# Fitting a nanobody to a DUF7673 domain

The site on this DUF7673 domain-containing protein poses a problem of mixed chemistry. Small nonpolar side chains on a helical surface lie near aromatic rings, charged groups and exposed backbone. A binder has to cover the nonpolar surface while offering partners to any polar groups it shields from water.

All structures and binding outcomes here are computed predictions, not measurements.

Target sequence: MWGDAHSPPVQTNKPRKRSMTAKQDSERAALARLIKIAKGDTGQSRRVADFLLAWWNAGSCGSFDLTSLWALDRAIVEDMTVVFGLIGQAGNYPDQLDPALGPEFAAIIAQWRPALAD

Starting nanobody: EVQLVESGGGVVQPGGSLRLSCAASGFTVSDDYMYWYRQAAGIERELIASILSDDFIEYVDSVKGRFTISRDNSENTMYLQMNSLRAEDTGLYYCARLVLDTEGKHDVRFYWGQGTLVTVSS

Modelled complex:
Amino acid sequence: MWGDAHSPPVQTNKPRKRSMTAKQDSERAALARLIKIAKGDTGQSRRVADFLLAWWNAGSCGSFDLTSLWALDRAIVEDMTVVFGLIGQAGNYPDQLDPALGPEFAAIIAQWRPALAD
Amino acid sequence: EVQLVESGGGVVQPGGSLRLSCAASGFTVSDDYMYWYRQAAGIERELIASILSDDFIEYVDSVKGRFTISRDNSENTMYLQMNSLRAEDTGLYYCARLVLDTEGKHDVRFYWGQGTLVTVSS
Repeated sequence: MWGDAHSPPVQTNKPRKRSMTAKQDSERAALARLIKIAKGDTGQSRRVADFLLAWWNAGSCGSFDLTSLWALDRAIVEDMTVVFGLIGQAGNYPDQLDPALGPEFAAIIAQWRPALAD
Repeated sequence: EVQLVESGGGVVQPGGSLRLSCAASGFTVSDDYMYWYRQAAGIERELIASILSDDFIEYVDSVKGRFTISRDNSENTMYLQMNSLRAEDTGLYYCARLVLDTEGKHDVRFYWGQGTLVTVSS
């Protein structure tokens, strides 16, 4: 658990008394941008999906090859660096951090990880 | 036992329509993440449409406006209505159930049907 500061942005209504820090807002914005990219259909979309899904479960969704960073735009790598720090500090799965991320990550899994086992 | 059975594939001319069905047993269609995929020869399976437990629906761009996913909870069946079919829509179409173990280790599991063949040719 983060030092107990937190809720989503402009359009969601959470108990506002508890606010996110500027750092948490920045981390969540970076994550949102990566999720949007991962839902695309490009080679960069696949590489971002690989990164995010390694957080979900590396065993069933695969690990992330660090040399994939060489084939990503610098802005994407910067967002991944931010989210990498978030993952290390939070100690939570994406949907435990925010339940709304469950459906988002399910969409990424469905796009990029159709099971090869029948 | 979980089973998914696709039907409704066939041969159709470009511009034609087909309706695919995915009959489910061993679970309730409305409670899970459900998907349609297709696979052309020599290509990886491609997600084309999704319907989630809250009826949130998404399509890939190549089928938007032409395909409609739906489900009938009374028949425990998911459908894919395919209109304005094109040669590039030819392939083996699968329905799938995605299970996420969010209360455990977040393992991911897919359940697949056998596929139903759609051929679009003039």

Numbering runs sequentially along each chain and follows no antibody scheme. Target residues are always labelled as such, and all others belong to the nanobody, whose binding loops are CDR1, CDR2 and CDR3. Each trial makes a pair of swaps in the reference, the best design so far, and is compared with it.

## Trial 1: E58Y and H106S

With E58Y and H106S, computed binding goes down sharply, and the starting design remains the reference. There, H106 in CDR3 lies against target W56, Y93 and D95, hydrogen bonding to the aspartate and, through its own backbone, to the tryptophan. E58 in CDR2 only grazes target K39 and A107.

The model finds no reliable placement for the variant. Losing the well-connected histidine is the likelier cause, though neither swap is tested alone.

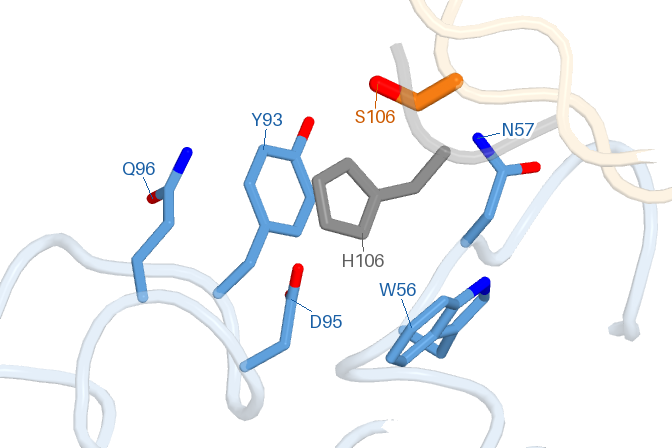
H106S laid onto the reference pose, with the old side chain gray, the new one orange, and target W56, N57, Y93 and D95 blue. Here and below, any dashes link polar atoms that lie close in one sampled model; the discussion ignores those that don't recur across predictions.

## Trial 2: K105H and H106N

K105H and H106N make the nanobody far less likely to bind, by the model, and are dropped. In the reference, the backbone of K105 hydrogen bonds to target N57, next to the contacts of H106. Asparagine can mimic some of histidine's hydrogen bonding but not its ring shape. That difference may matter, but the variant's pose is too uncertain to show it.

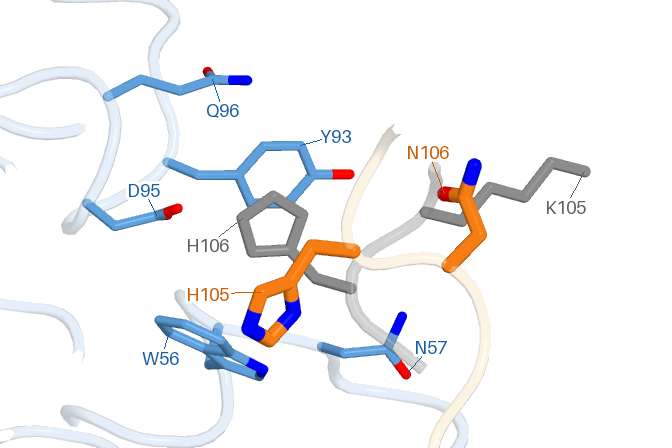
H106N and K105H overlaid on the reference pose, near target W56, N57, Y93 and D95.

## Trial 3: L100T and T102P

The CDR3 swaps L100T and T102P lower computed binding, so the reference stands. Both original residues touch target W56, and L100 also reaches target A106. Threonine offers less nonpolar surface than leucine, while proline restricts the backbone. Either could disturb the loop, and there is no dependable pose to distinguish them.

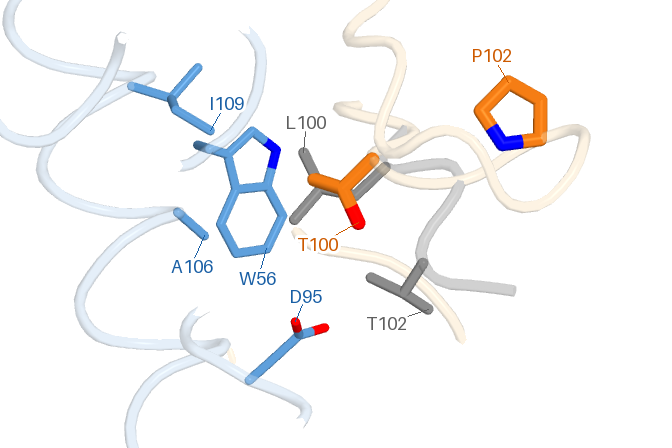
L100T and T102P with target W56, D95, A106 and I109.

## Trial 4: Y33F and H106Y

Pairing Y33F with H106Y brings a large fall in computed binding, and neither is kept. In the reference, Y33 in CDR1 rests against target A106. Phenylalanine removes only its hydroxyl, whereas tyrosine at 106 puts a larger ring where histidine meets target W56, Y93 and D95. The latter looks more disruptive, but the model cannot place this variant with confidence.

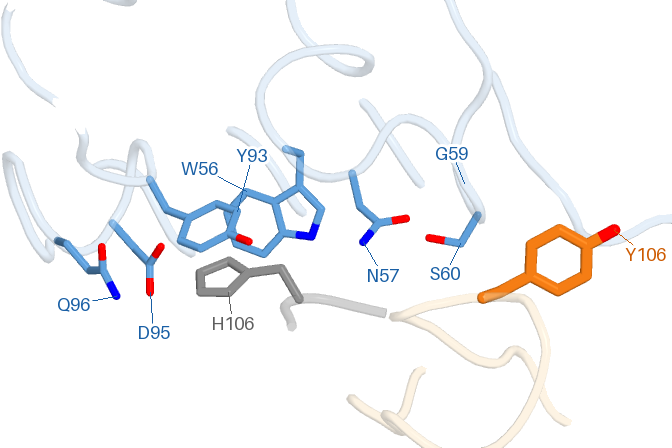
H106Y superimposed on the reference pose, beside target W56, N57, Y93 and D95.

## Trial 5: D32A and V108P

With D32A and V108P, computed binding goes up sharply, and both swaps enter the reference. Position 32 in CDR1 has no lasting target contact before or after. In CDR3, V108 touches target C61 and I109 and makes a backbone hydrogen bond to target S60. Proline gives up that bond, keeps the packing and extends it to target W56 and L116.

Elsewhere, the L100 backbone gains a hydrogen bond to target W56 and L52 meets target A107, while some contacts go, including the bond from D107 to target N57. Proline's ring may both fill nonpolar space and hold the loop in a suitable shape, although D32A could contribute indirectly.

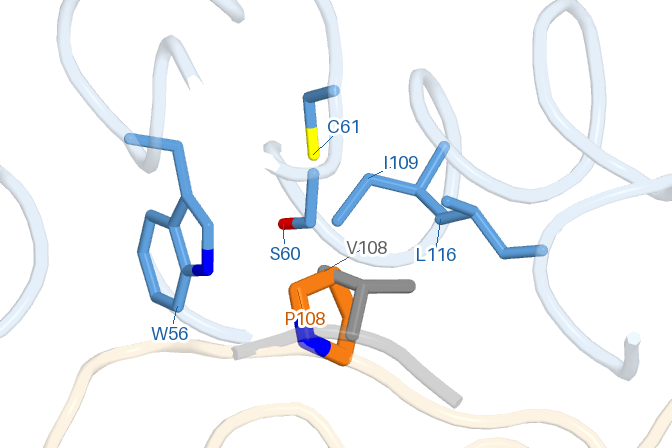
V108P among target W56, S60, C61, I109 and L116.

## Trial 6: L98D and K105R

L98D and K105R leave the design much less likely to bind, by the model, and are set aside. L98 in CDR3 normally sits against target A106 and I109, which cannot compensate a buried charge. K105R preserves the positive charge at a position that bonds to target N57 through its backbone. No trustworthy pose emerges, so suspicion falls on the aspartate from chemistry alone.

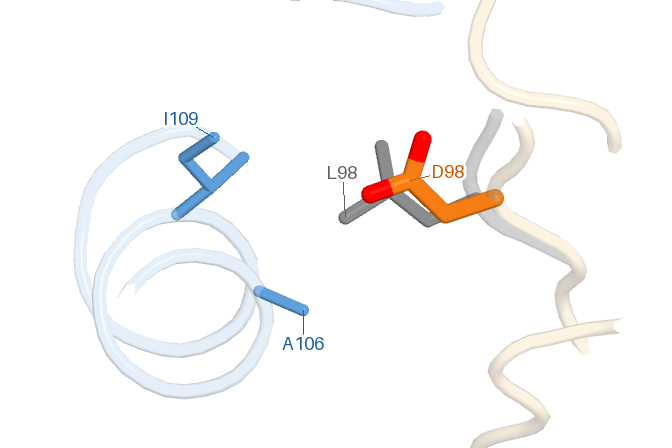
L98D laid onto the reference pose, with target A106 and I109.

## Trial 7: H106V and D107T

After H106V and D107T, computed binding drops steeply, leaving the reference unchanged. In that reference, H106 hydrogen bonds to target D95 and D107 to target S60. Valine has neither a ring to lay against target W56 and Y93 nor a polar side chain, and threonine alters the neighboring charge and shape. These are plausible costs, but the new contacts cannot be modelled reliably.

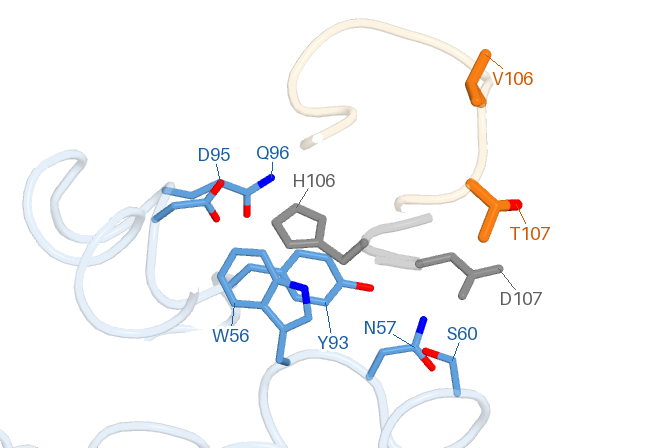
H106V and D107T overlaid on the reference pose, near target W56, S60, Y93 and D95.

## Trial 8: S30G and K105S

S30G and K105S make the nanobody more likely to bind, by the model, and both are carried forward. Position 30 in CDR1 makes no steady contact in either form. K105 has a backbone hydrogen bond to target N57, whereas S105 only brushes target N57 and Y93. Some packing also disappears, including that of L47 with target Q111. The contacts do not explain the gain, which might come from altered loop preferences.

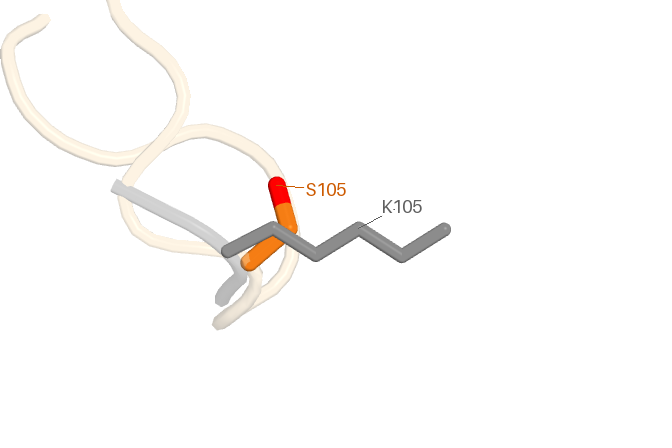
K105S, with no target residue near enough to be drawn.

## Trial 9: F56T and H106Y

With F56T and H106Y, computed binding goes down, and the reference holds. F56 in CDR2 covers target P103 and E104, a contact that the smaller threonine loses. Y106 still lies against target W56 and Y93 and hydrogen bonds to target D95, much as histidine does.

Elsewhere, L52 loses target A107, and Y35 loses its bond to the backbone of target A106. The cost could come from reduced CDR2 packing, from accommodating the larger ring at 106, or from both.

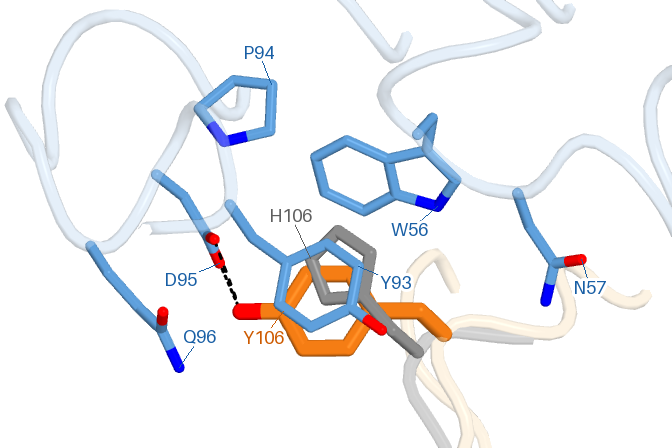
H106Y beside target W56, N57, Y93 and D95.

## Trial 10: E58D and P108V

E58D and P108V reduce computed binding and are not retained. Shortening E58 to aspartate removes its salt bridge with target K39. Valine at 108 recovers the backbone bond to target S60 but loses touch with target W56, and the L100 backbone loses its bond to that same tryptophan. This reverses changes seen in trial 5 and supports a preference for proline, although the lost salt bridge clouds the comparison.

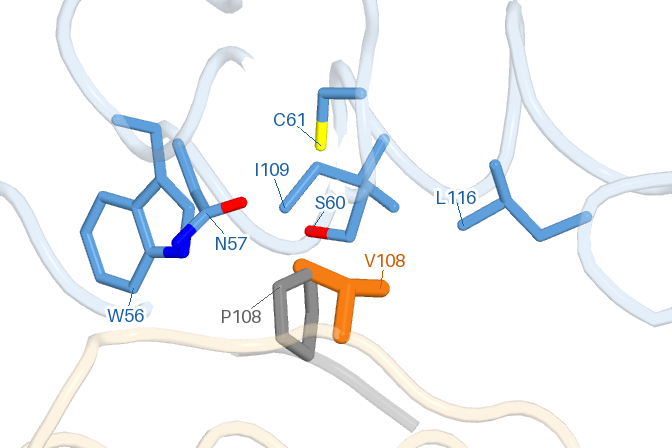
P108V with target W56, S60, C61, I109 and L116.

## Trial 11: L100W and F110N

A design carrying L100W and F110N is far less likely to bind, by the model, and is discarded. In the reference, L100 fits against target W56, G102 and A106, while F110 in CDR3 spans target I109, A110, P114, L116 and A117. Tryptophan may be the wrong shape for the first space, and asparagine too small and polar for the second. Without a settled pose, both remain inferences.

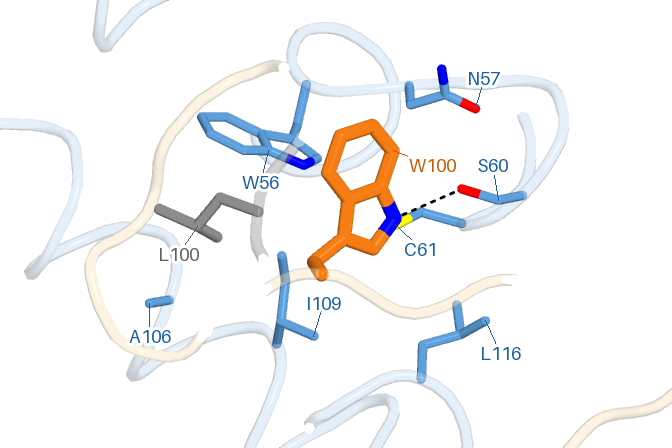
L100W near target W56, C61, A106 and I109.

## Trial 12: D107N and F110Y

D107N and F110Y leave computed binding about level, so the reference is not replaced. N107 keeps the hydrogen bond to target S60, suggesting that this bond needs no negative charge. Y110 stays against target P114 and L116 and exchanges some other packing for hydrogen bonds to the backbone of target I109 and R113. Meanwhile, L100 and H106 lose hydrogen bonds to target W56. The gains and losses may simply cancel.

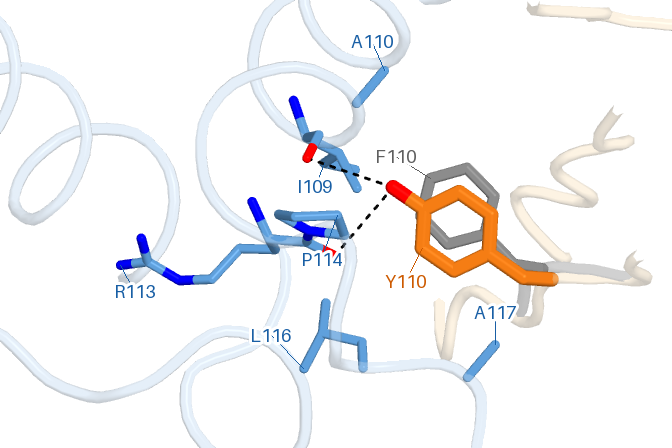
F110Y among target I109, R113, P114 and L116.

## Trial 13: L98W and F110V

Together, L98W and F110V send computed binding far down, and neither is adopted. W98 leaves target A106, keeps target I109 and reaches target A110, R113 and L116, partly where F110 used to lie. V110 retains only target A117. E58 also comes close to the like charge of target E104. Adding bulk at one position apparently fails to make up for removing it at another.

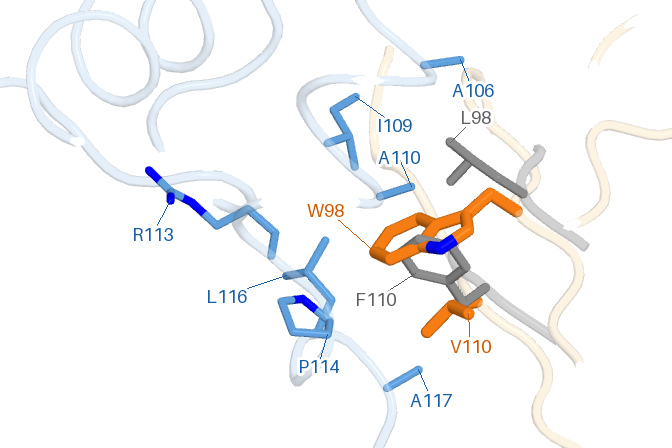
F110V and L98W with target A106, I109, A110, L116 and A117.

## Trial 14: L98S and P108E

With L98S and P108E, the model rates the nanobody much less likely to bind, and the reference stays. L98 and P108 both touch target I109, within a largely nonpolar patch that includes target W56, C61, A106 and L116. Serine would cover less of it, and glutamate would bring a charge to it. The variant has no convincing pose, so the blame cannot be divided.

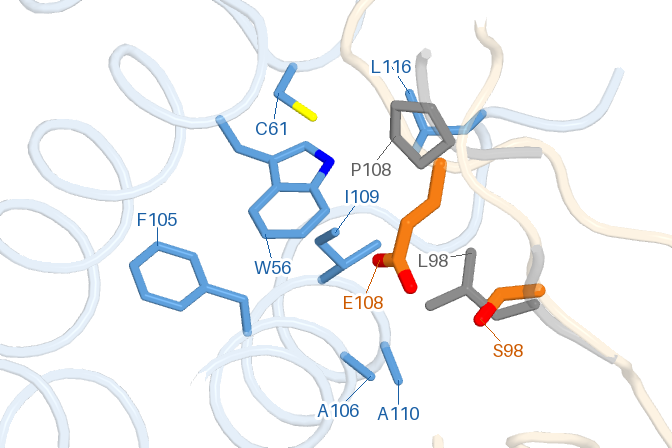
P108E and L98S laid onto the reference pose, with target W56, C61, A106, I109 and L116.

## Trial 15: H106N and D107H

H106N and D107H cause a large drop in computed binding and are rejected. N106 preserves much of histidine's pattern, touching target W56 and Y93 and hydrogen bonding to target D95, but it lacks the backbone bond to target N57. H107 touches target S60 without the hydrogen bond that aspartate makes. Poorer polar geometry may contribute, though these modest changes do not fully explain so large a loss.

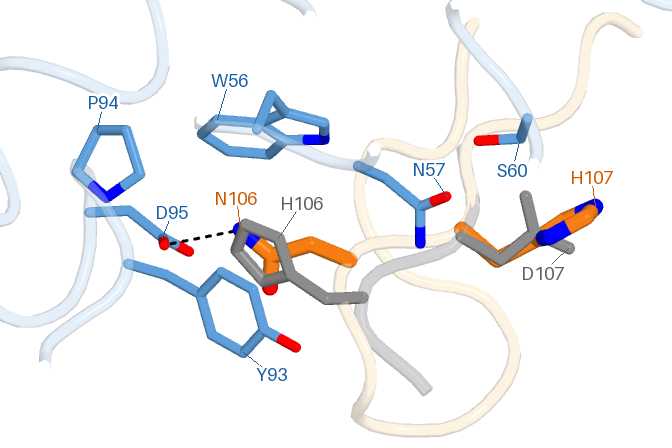
H106N and D107H beside target W56, N57, S60, Y93 and D95.

## Trial 16: R109N and F110L

R109N and F110L make binding less likely, by the model, so the reference is kept. Position 109 in CDR3 has no stable target contact with either side chain. L110 holds on to target P114 and A117 but misses target I109, A110 and L116, and L100 loses contacts too. Nonpolar character alone seems insufficient at 110, where a broad ring covers more, although an indirect effect of R109N remains possible.

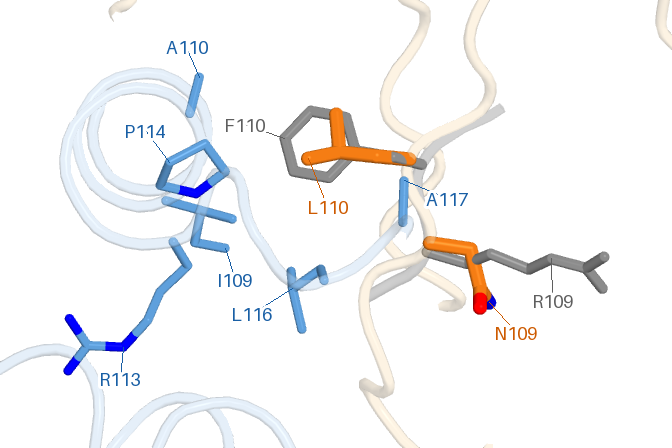
F110L and R109N with target I109, A110, P114, L116 and A117.

## Trial 17: Y35F and E58P

With Y35F and E58P, computed binding goes up, and this variant becomes the reference. F35 in CDR1 still rests on target A110 but, lacking a hydroxyl, no longer hydrogen bonds to the backbone of target A106. P58 gives up the salt bridge with target K39, while framework L47 regains target Q111.

The contacts alone do not account for the improvement. Polar interactions must repay the cost of displacing water, so these may have been worth little, or proline may favor a useful local backbone shape.

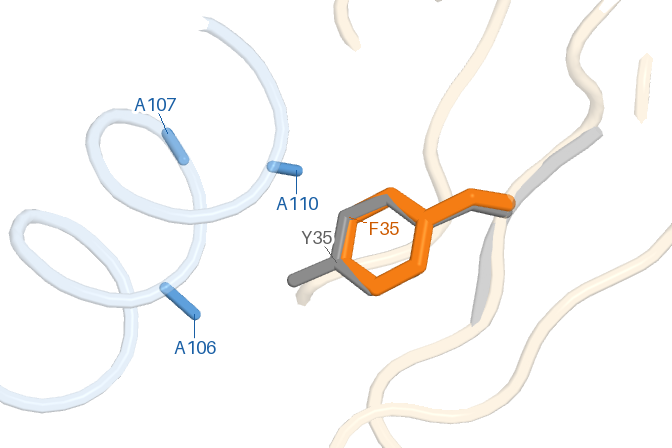
Y35F next to target A106, A107 and A110.

## Trial 18: L98Y and L100I

L98Y and L100I lower computed binding greatly and are not carried forward. Y98 touches target A106 and I109, just as leucine does. I100 still meets target W56 but loses its backbone bond to it, along with contact to target G102 and A106. F110 also loses target P114, and new hydrogen bonds from S105 and W112 evidently do not compensate. Isoleucine branches closer to the backbone than leucine and may fit poorly, though tyrosine's bulk could also be responsible.

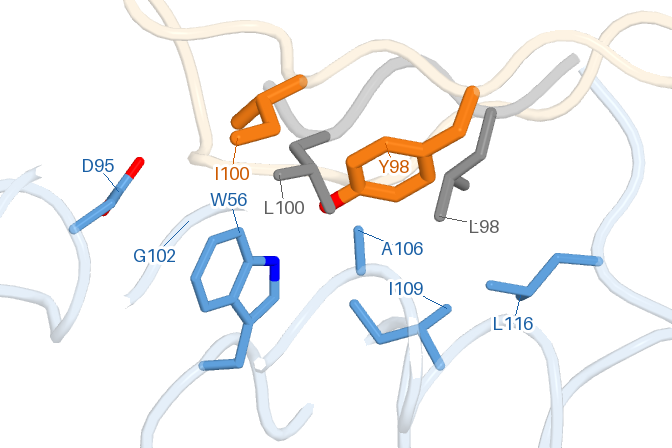
L100I and L98Y among target W56, G102, A106 and I109.

## What this target wants from a binder

The best design overall is that of trial 17, carrying S30G, D32A, Y35F, E58P, K105S and V108P. By the model, it is far more likely to bind than the start, and its interface is predicted with confidence.

Final sequence: EVQLVESGGGVVQPGGSLRLSCAASGFTVGDAYMFWYRQAAGIERELIASILSDDFIPYVDSVKGRFTISRDNSENTMYLQMNSLRAEDTGLYYCARLVLDTEGSHDPRFYWGQGTLVTVSS

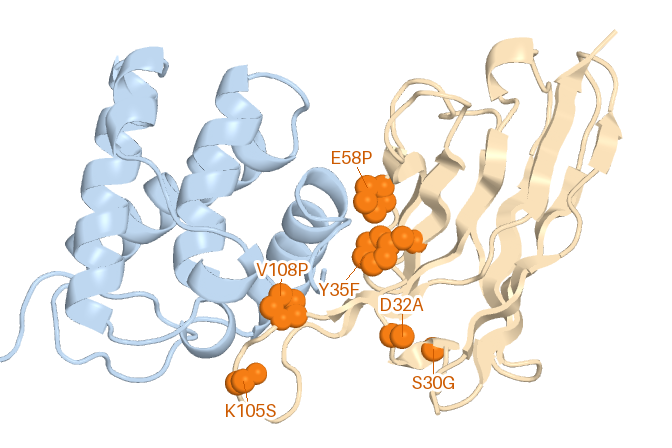
The whole final complex, with the target pale blue, the binder pale orange, and side chains that differ from the start as orange spheres.

The predictions favor a closely fitted nonpolar CDR3 surface over target W56, A106, I109 and L116: leucines at 98 and 100, proline at 108, and an aromatic ring at 110, where tyrosine appears tolerable in place of phenylalanine. Beside it, they favor histidine at 106 against target W56, Y93 and D95, and a small hydrogen-bonding side chain, aspartate or asparagine, at 107 facing target S60.

Around this core, Y33, F35, L52 and F56 cover the target helix from P103 to A110, and framework Y37, L47 and W112 extend the contact toward target P114. The favored design does without a hydroxyl at 35, a salt bridge from 58 or a positive charge at 105.

Because the swaps come in pairs, each single-position preference is an inference. With that caution, the predictions argue against charge or small polar groups in the nonpolar core, extra bulk or altered branching at 98 and 100, shrinking the side chain at 110, and replacing H106.